# Reading a Helical Surface: Antibody Mutations on a WYL Domain-Containing Protein

The surface the binder covers is made mostly of helices and the loop that ends the chain. Its middle is greasy, with Ile43, Ile44, Leu73 and Val80. Charge surrounds it: Arg76 and Lys59 are positive, while Asp55, Asp78 and Glu82 are negative. His48 lies toward one side. The target is a WYL domain-containing protein from Planctomycetia.

Target sequence: MTIEFWPRRRKPRAAPKPKPRRQRRPKLPIRAGQAHQKLSQAIICGDHELASWLDLVVKQDLVIGPPDAVKDLRERLDAVMEPLPA

The binder is an antibody Fv. H: marks its heavy chain and L: its light chain; residues without a prefix belong to the target. Numbers simply count along each chain shown.

Starting design: VH: QVQLVQSGAEVKKPGASVKVSCKASGYTSTTGAMHWVRQAPGQGLEWMGTILPVFDTTNYAQKFQGRVSMTRDTSTSTVYMELSSLRYEDTAVYYCAREKLGRRKKKKGPSYEYFAYWGQGTLVTVSS VL: QSVLTQPASVSGSPGQSITISCTGTSSDIGNSKYISWYQQHPGKAPKLMIYEVSKRPSGVSSRFSGSKSGNTASLTISGLQAEDEADYYCFSPANNNNHVFGGGTKLTVL

This is the structural model for those sequences.
Amino acid sequence: MTIEFWPRRRKPRAAPKPKPRRQRRPKLPIRAGQAHQKLSQAIICGDHELASWLDLVVKQDLVIGPPDAVKDLRERLDAVMEPLPA
Amino acid sequence: QVQLVQSGAEVKKPGASVKVSCKASGYTSTTGAMHWVRQAPGQGLEWMGTILPVFDTTNYAQKFQGRVSMTRDTSTSTVYMELSSLRYEDTAVYYCAREKLGRRKKKKGPSYEYFAYWGQGTLVTVSS
Amino acid sequence: QSVLTQPASVSGSPGQSITISCTGTSSDIGNSKYISWYQQHPGKAPKLMIYEVSKRPSGVSSRFSGSKSGNTASLTISGLQAEDEADYYCFSPANNNNHVFGGGTKLTVL
Repeated sequence: MTIEFWPRRRKPRAAPKPKPRRQRRPKLPIRAGQAHQKLSQAIICGDHELASWLDLVVKQDLVIGPPDAVKDLRERLDAVMEPLPA
Repeated sequence: QVQLVQSGAEVKKPGASVKVSCKASGYTSTTGAMHWVRQAPGQGLEWMGTILPVFDTTNYAQKFQGRVSMTRDTSTSTVYMELSSLRYEDTAVYYCAREKLGRRKKKKGPSYEYFAYWGQGTLVTVSS
Repeated sequence: QSVLTQPASVSGSPGQSITISCTGTSSDIGNSKYISWYQQHPGKAPKLMIYEVSKRPSGVSSRFSGSKSGNTASLTISGLQAEDEADYYCFSPANNNNHVFGGGTKLTVL
């Protein structure tokens, strides 16, 4: 009886998939609750490009939802952002 | 101009907690994110975490998860940092520092100045 | 924990230019637009000198400039003066909750 030795196959570990360089932007129109959550998370985590884009979305009235919720979001954002000279 | 005024120095025993306050004044119509940064004697700067008071959201450095709590009182424009289970190596000057998130007119986008304004620092000494 | 690498000390004479380096990874430095530099005199809070790699806040002398090449950010101080003698720190708001300072550089003006 002959014992056959199977060759050891060591497949190289697959390289880690590259992380996306750009943060995913939510599709528009965006609801006020979703915008609130994403904007606060972007600011606190230092996701400056997403925060800047969401600020623009809010400023251009591209947020939908109950009028009170949209107004509240704008007020919070205005409280965070300092106006800069032109 | 923004001023950040911190509470006075503290002496604590190992195992205790300390709560440091940081009150913003001056240009107070906006309340940006507030960071906490500490500096042990003769050592460099160490970021501990951030609170965004208007959104009541926090982000803590991994090293301090479970020991640090950051809270706010918007009626007094004050934020707090509480560090629990104090050890001798927690002896440091604790700074609050506020980022400046600027919004320009006409779609130029915001600017980000990390740690644009600093408090005077609060010495916390952990000693038996 | 994670630390950006700075020289422990640098020195220069009045009127000279010096450069302080800050080296990290591609995620900390190479791909970041938000590198900043802080000056700290003894017993004082740090002061912001450069933000967004190369921008100066209002009130900061044009003798201070910032740049980046590859994974190294640089602070250059020209026309060195006695009051520039201080500790200098770089900072990067790296991924999410991994914000890091450099280890600090003591600048001596001879």

At the start, H:Phe55 reaches into the greasy middle, H:Arg103 faces Asp55 and Asp78, and H:Tyr112 and H:Tyr114 lie against His48. Structures and binding effects alike are computed by a model that predicts the complex and judges its interface; nothing here is measured, and real binding is unknown.

## H:Thr31 to Lys, H:Tyr114 to Glu

Q: H:Thr31 pairs backbone to backbone with Ala79. H:Tyr114 hydrogen-bonds to His48 and lies against it. What happens when both change?

A: The mutant is predicted to bind better and becomes the current lead. H:Lys31 now rests on Ala79 without the backbone pairing, while H:Glu114 keeps both contacts with His48. A positive lysine probably suits a neighborhood containing Asp78 and Glu82, though the two mutations are not separated.

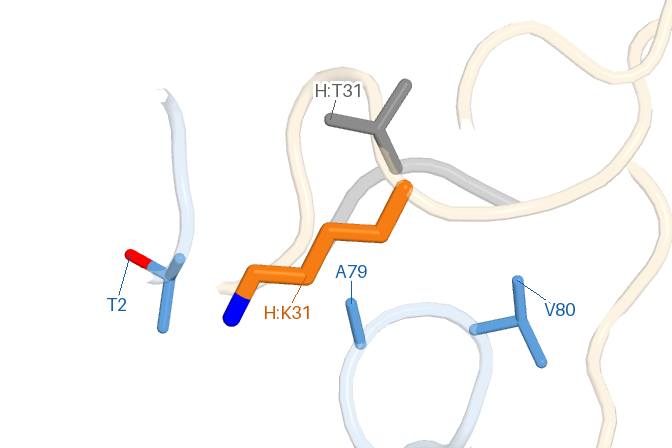
H:Thr31 to Lys near Thr2, Ala79 and Val80, with the old side chain gray, the new one orange and the target's residues blue. Throughout, dashed lines are the polar contacts of just the one model drawn; a bond that most other predictions lack is treated as absent in the text.

## H:Gly32 to Arg, H:Pro53 to Trp, L:Asn97 to Thr

Q: H:Gly32 sits lightly beside Val80, H:Pro53 lies against Trp6, and L:Asn97 touches Pro20. Can these places take new side chains?

A: This mutant is strongly disfavored by the calculation, and the lead stays. The model finds no reliable placement, so there are no new contacts to read. Bulk replacing glycine beside Val80 may be part of the trouble, but any of the three could be responsible.

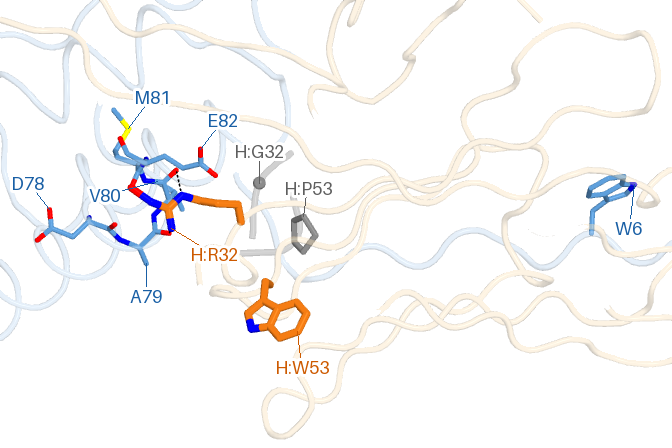
H:Gly32 to Arg and H:Pro53 to Trp, with Trp6 and the stretch from Asp78 to Glu82.

## H:Phe55 to Asn

Q: H:Phe55 touches His36, Ser40, Leu73, Arg76 and Val80. What if a small polar side chain takes its place?

A: The mutation is predicted to impair binding severely, and the lead is unchanged. No trustworthy pose remains. Since this is a single mutation, the loss belongs to it; the likely cause is that asparagine cannot replace the broad aromatic surface.

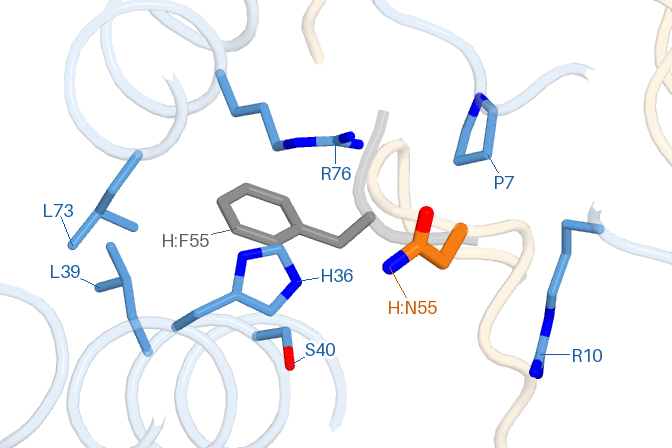
H:Phe55 to Asn, laid onto the earlier design's pose, near His36, Ser40, Leu73 and Arg76.

## H:Pro53 to Ile, H:Phe55 to Met

Q: Methionine is greasy, unlike asparagine. Can it stand in for H:Phe55 in that same pocket, while isoleucine replaces H:Pro53 against Trp6?

A: The pair is predicted to be highly deleterious, so the lead holds. Again the model settles on no dependable pose. Methionine is hydrophobic but has no ring, which may matter here, although the change at H:Pro53 could share the blame.

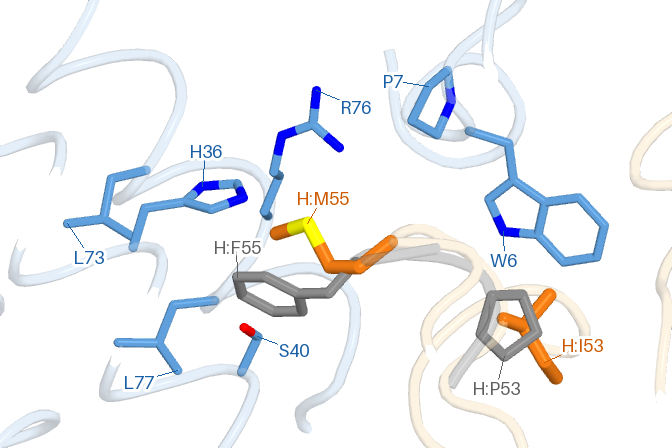
H:Phe55 to Met and H:Pro53 to Ile, laid onto the earlier design's pose, near Trp6, His36, Leu73 and Arg76.

## H:Lys100 to His, H:Arg103 to Val

Q: H:Lys100 lies along Glu82. H:Arg103 forms a salt bridge with Asp78, touches Met81 and pairs through its backbone with Glu82. What follows when both positions change?

A: Binding is predicted to be much worse, and the lead is kept. H:His100 still meets Glu82. H:Val103 keeps the backbone pairing and touches Glu82 and Pro83, but the salt bridge is gone and the whole pose shifts. The likeliest reason is that valine has no charge to offer Asp78.

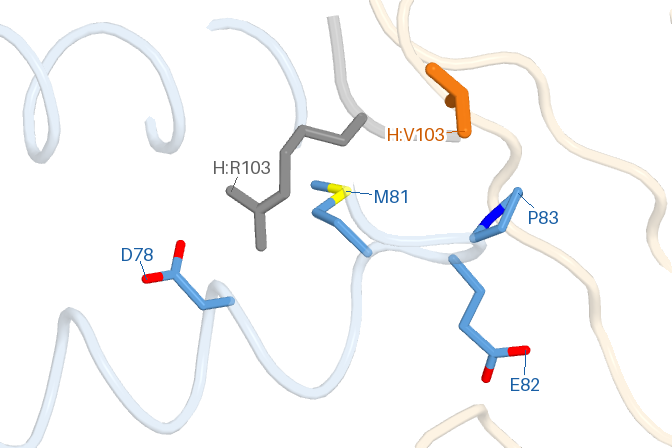
H:Arg103 to Val, with Asp78, Met81, Glu82 and Pro83.

## H:Gly109 to Ile, H:Ser111 to Gly

Q: H:Gly109 only grazes Ser52, Asp55 and Leu56, and H:Ser111 only grazes Leu84. Do such light contacts leave freedom to change?

A: Not in this combination: the mutant is heavily disfavored by the calculation, and the lead remains. With no reliable pose, the contacts cannot explain why. Isoleucine's added bulk is one possible cause.

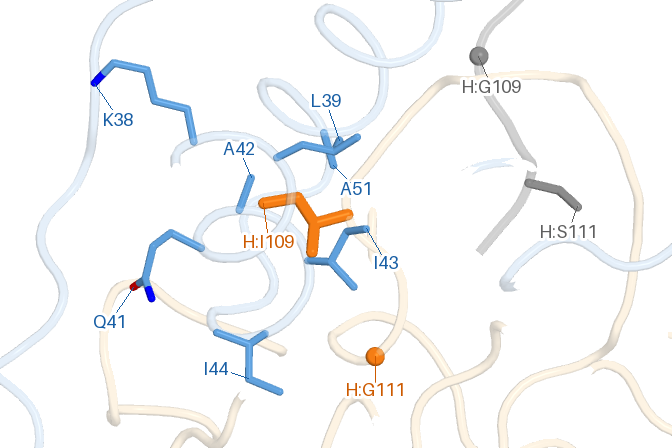
H:Gly109 to Ile and H:Ser111 to Gly, laid onto the earlier design's pose, near Gln41, Ile43, Ile44 and Ala51.

## H:Val54 to Gln

Q: H:Val54 touches Arg76, Ala79 and Val80, and its backbone hydrogen-bonds to Arg76. Would a longer polar side chain do as well?

A: It is predicted to impair binding, so the lead stands. H:Gln54 keeps the backbone bond and its contacts with Ala79 and Val80, but no longer lies against Arg76. H:Lys31 even gains hydrogen bonds to the backbones of Asp78 and Met81, while H:Glu114 loses its packing on His48. A polar side chain is probably a poorer match for Ala79 and Val80.

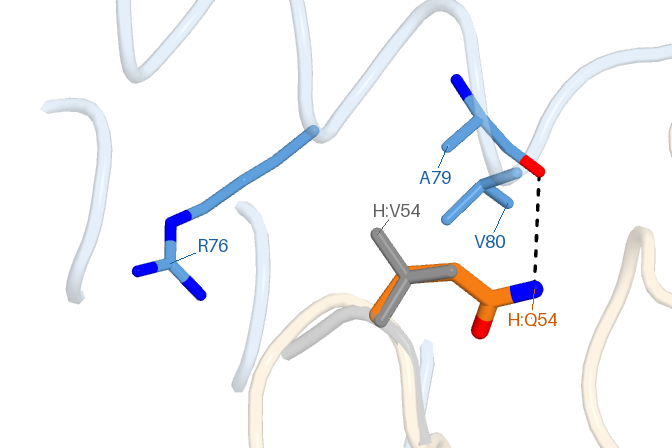
H:Val54 to Gln, with Arg76, Ala79 and Val80.

## H:Tyr112 to Phe

Q: H:Tyr112 lies against His48 and hydrogen-bonds to Ser52, both side chain and backbone. What is the effect of removing only its hydroxyl?

A: This single mutation is predicted to improve binding, and its mutant is the new lead. H:Phe112 gives up the bonds to Ser52, stays on His48 and adds contact with Ala51. Perhaps a purely greasy ring suits this spot better than one with a polar group to satisfy.

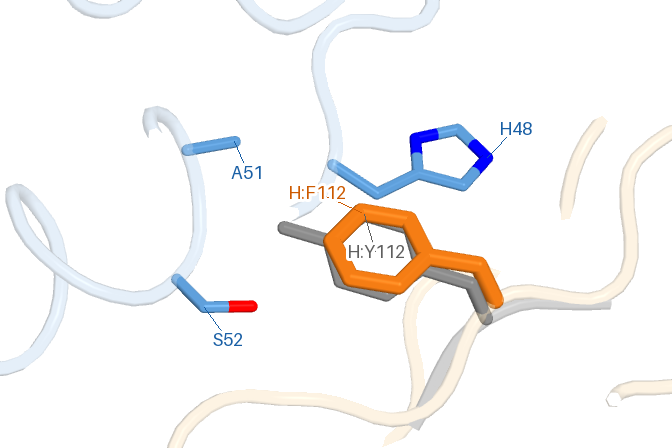
H:Tyr112 to Phe, with His48, Ala51 and Ser52.

## H:Gly32 to Trp, H:Lys100 to Phe

Q: In the current lead, H:Gly32 pairs backbone to backbone with Val80, and H:Lys100 lies along Glu82. Can two large aromatics work here?

A: The calculation disfavors the mutant by a wide margin, leaving the lead in place. No pose is dependable. Tryptophan may be too bulky where glycine sits close to the target, but the loss of lysine's charge beside Glu82 is not tested separately.

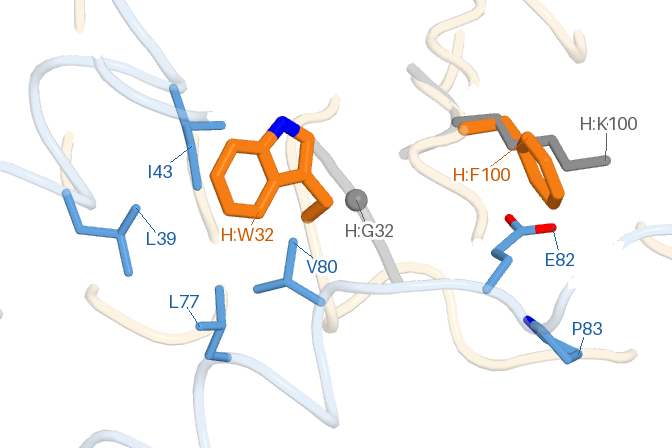
H:Gly32 to Trp and H:Lys100 to Phe, laid onto the earlier design's pose, near Ile43, Leu77, Val80 and Glu82.

## H:Gly32 to Ile, H:Gly109 to Asn, H:Phe112 to Asn

Q: H:Gly32 pairs with Val80, H:Gly109 grazes Ser52, Asp55 and Leu56, and H:Phe112 covers His48 and Ala51. What if all three change?

A: The result is predicted to be strongly deleterious, and the lead does not move. The model offers no credible pose. Losing the aromatic ring at H:112 could contribute, but three simultaneous mutations hide their separate effects.

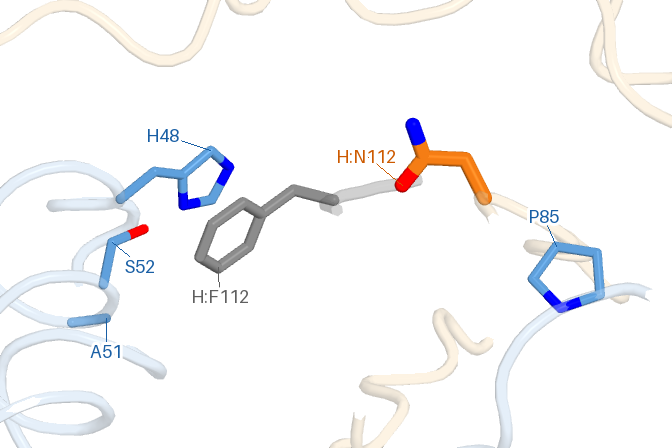
H:Phe112 to Asn, laid onto the earlier design's pose, with His48, Ala51, Ser52 and Pro85.

## H:Val54 to Arg, H:Leu101 to Ser

Q: H:Val54 has its contacts with Arg76, Ala79 and Val80. H:Leu101 touches Ile43 and Met81 and pairs through its backbone with Glu82. How do arginine and serine fare?

A: They are predicted to bind far worse together, so the lead is retained. H:Arg54 keeps only Ala79, H:Ser101 merely brushes Glu82, and the pose shifts, with H:Phe55 leaving His36 and Ser40. Serine is probably too small and polar to replace leucine's greasy contacts.

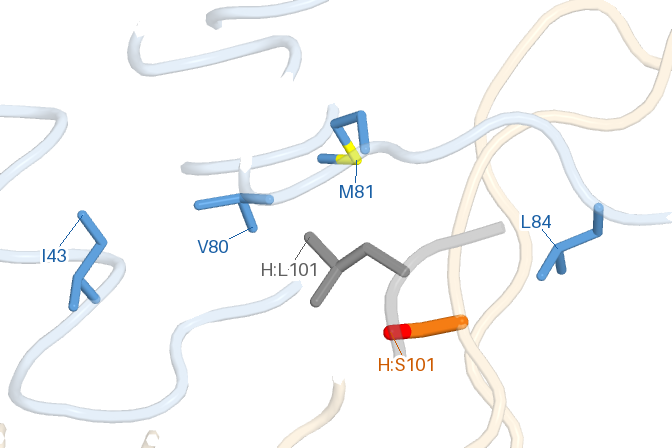
H:Leu101 to Ser, with Ile43, Val80, Met81 and Leu84.

## H:Leu101 to Ile, L:Asn95 to Ser

Q: Isoleucine is as greasy as leucine but branches differently. Does it serve at H:101, when L:Asn95, lightly placed near Cys45 and Asp47, also becomes serine?

A: The pair is predicted to be neutral, and the lead is not replaced. H:Ile101 keeps Met81 and the backbone pairing with Glu82, exchanging Ile43 for Val80. L:Ser95 has no lasting contact. Similar size and greasiness probably explain the small effect.

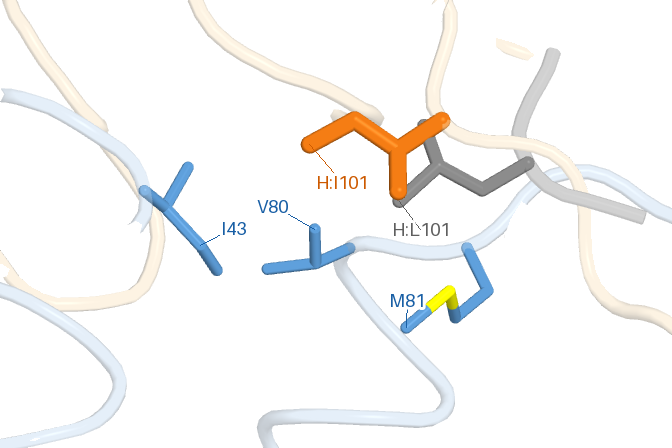
H:Leu101 to Ile, with Ile43, Val80 and Met81.

## H:Leu101 to Phe, H:Lys107 to Asp

Q: Could a larger greasy side chain at H:101 reach further, while H:Lys107, which grazes Leu56 and Gln60, turns negative?

A: The mutant is predicted to bind worse, and the lead stays. H:Phe101 does reach Val80 as well as Ile43 and Met81, and keeps its backbone pairing, so its own contacts do not explain the result. H:Asp107 holds nothing steadily, and nearby H:Lys108 and H:Pro110 lose contacts with Lys59 and Asp55.

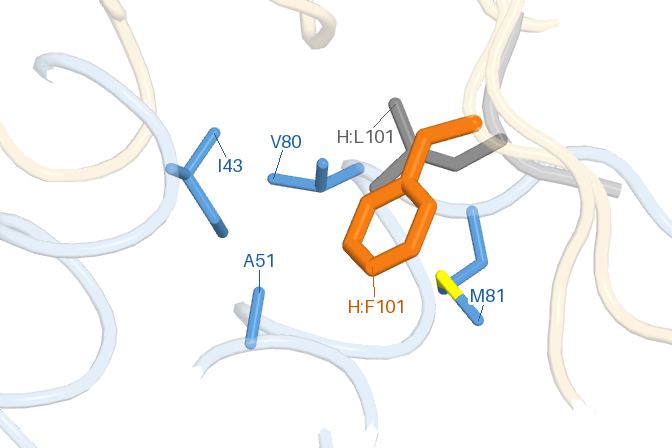
H:Leu101 to Phe, with Ile43, Ala51, Val80 and Met81.

## H:Leu101 to Asp

Q: What does a negative charge do at H:101, between Ile43, Met81 and Glu82?

A: Binding is predicted to suffer greatly, and the lead survives. No reliable pose is found. This mutation stands alone, and the likely reason is a charge placed among greasy residues and close to the negative Glu82.

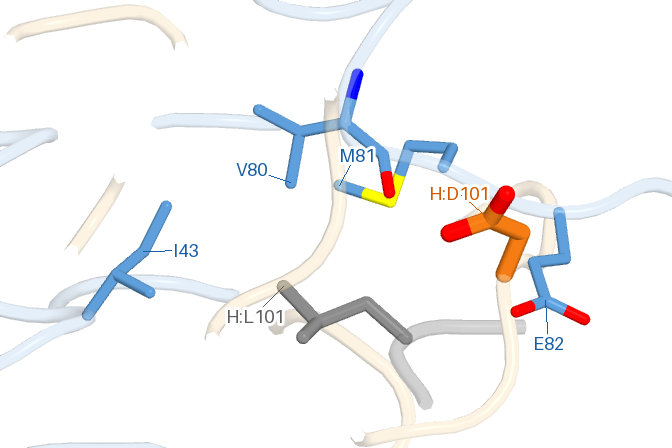
H:Leu101 to Asp, laid onto the earlier design's pose, with Ile43, Val80, Met81 and Glu82.

## H:Leu52 to Ile, H:Phe112 to Leu, L:Asn95 to Glu

Q: H:Leu52 touches Ser40 and Ile43, H:Phe112 covers His48 and Ala51, and L:Asn95 sits lightly near Cys45. Do these replacements hold the arrangement?

A: The calculation strongly disfavors them, and the lead is unchanged. H:Ile52 moves to Ile43 and Ile44, H:Leu112 keeps only His48, and L:Glu95 finds no steady partner. The pose shifts, and H:Arg98 loses its salt bridge with Glu82. Leucine's lack of an aromatic ring may matter, but the mutations cannot be ranked.

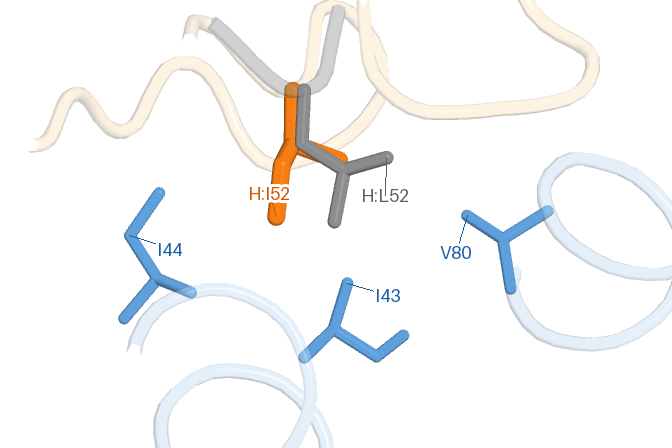
H:Leu52 to Ile, with Ile43, Ile44 and Val80.

## H:Thr50 to Gly, H:Lys108 to Gly, H:Pro110 to Leu

Q: H:Thr50 lies against Ile44, H:Lys108 hydrogen-bonds through its backbone to Lys59, and H:Pro110 touches Ser52, Asp55 and Met81. What do two glycines and a leucine bring?

A: Together they are predicted to be beneficial, and all three enter the lead. The glycines make only light contact. H:Leu110 adds Ala51 to its neighbors and gains a backbone hydrogen bond to Ser52. Leucine's larger greasy surface is a plausible reason, though its share is not isolated.

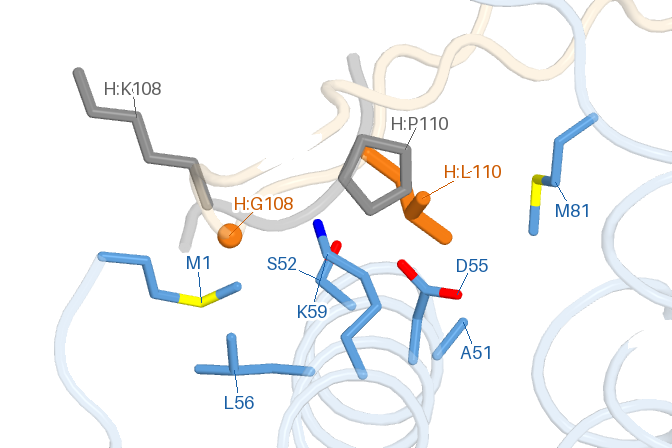
H:Pro110 to Leu and H:Lys108 to Gly, near Ala51, Ser52, Asp55 and Met81.

## The best design

The last lead is the best overall, predicted to bind far better than the start. It carries H:Lys31, H:Gly50, H:Gly108, H:Leu110, H:Phe112 and H:Glu114.

Best design: VH: QVQLVQSGAEVKKPGASVKVSCKASGYTSTKGAMHWVRQAPGQGLEWMGGILPVFDTTNYAQKFQGRVSMTRDTSTSTVYMELSSLRYEDTAVYYCAREKLGRRKKKGGLSFEEFAYWGQGTLVTVSS VL: QSVLTQPASVSGSPGQSITISCTGTSSDIGNSKYISWYQQHPGKAPKLMIYEVSKRPSGVSSRFSGSKSGNTASLTISGLQAEDEADYYCFSPANNNNHVFGGGTKLTVL

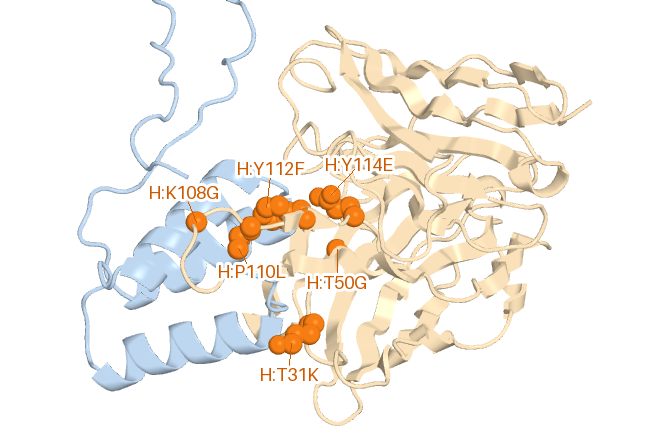
The whole complex, with the target pale blue, the binder pale orange, and the side chains that differ from the start shown as orange spheres.

## What this target wants from a binder

The predictions favor a large aromatic at H:55, set among His36, Leu73, Arg76 and Val80; asparagine alone is very costly there, and methionine fails in company. At H:101 they favor a mid-sized greasy side chain. Leucine serves, isoleucine looks equivalent, and aspartate is to be avoided; serine and phenylalanine do poorly, but only alongside other mutations. H:54 wants a small greasy residue such as valine rather than glutamine.

Against His48 and Ala51, H:112 favors phenylalanine over tyrosine. Asparagine and leucine both appear in poor mutants there, never alone. A positive H:Arg103 suits Asp55 and Asp78, and H:Lys31 suits the acidic edge near Asp78 and Glu82, though neither is tested by itself. H:Leu110 looks helpful with the same caution.

Finally, H:Gly32 and H:Gly109 are best left as glycine: every larger replacement tried comes with a large predicted loss, always in combination. A light contact is not proof that a position is free to change.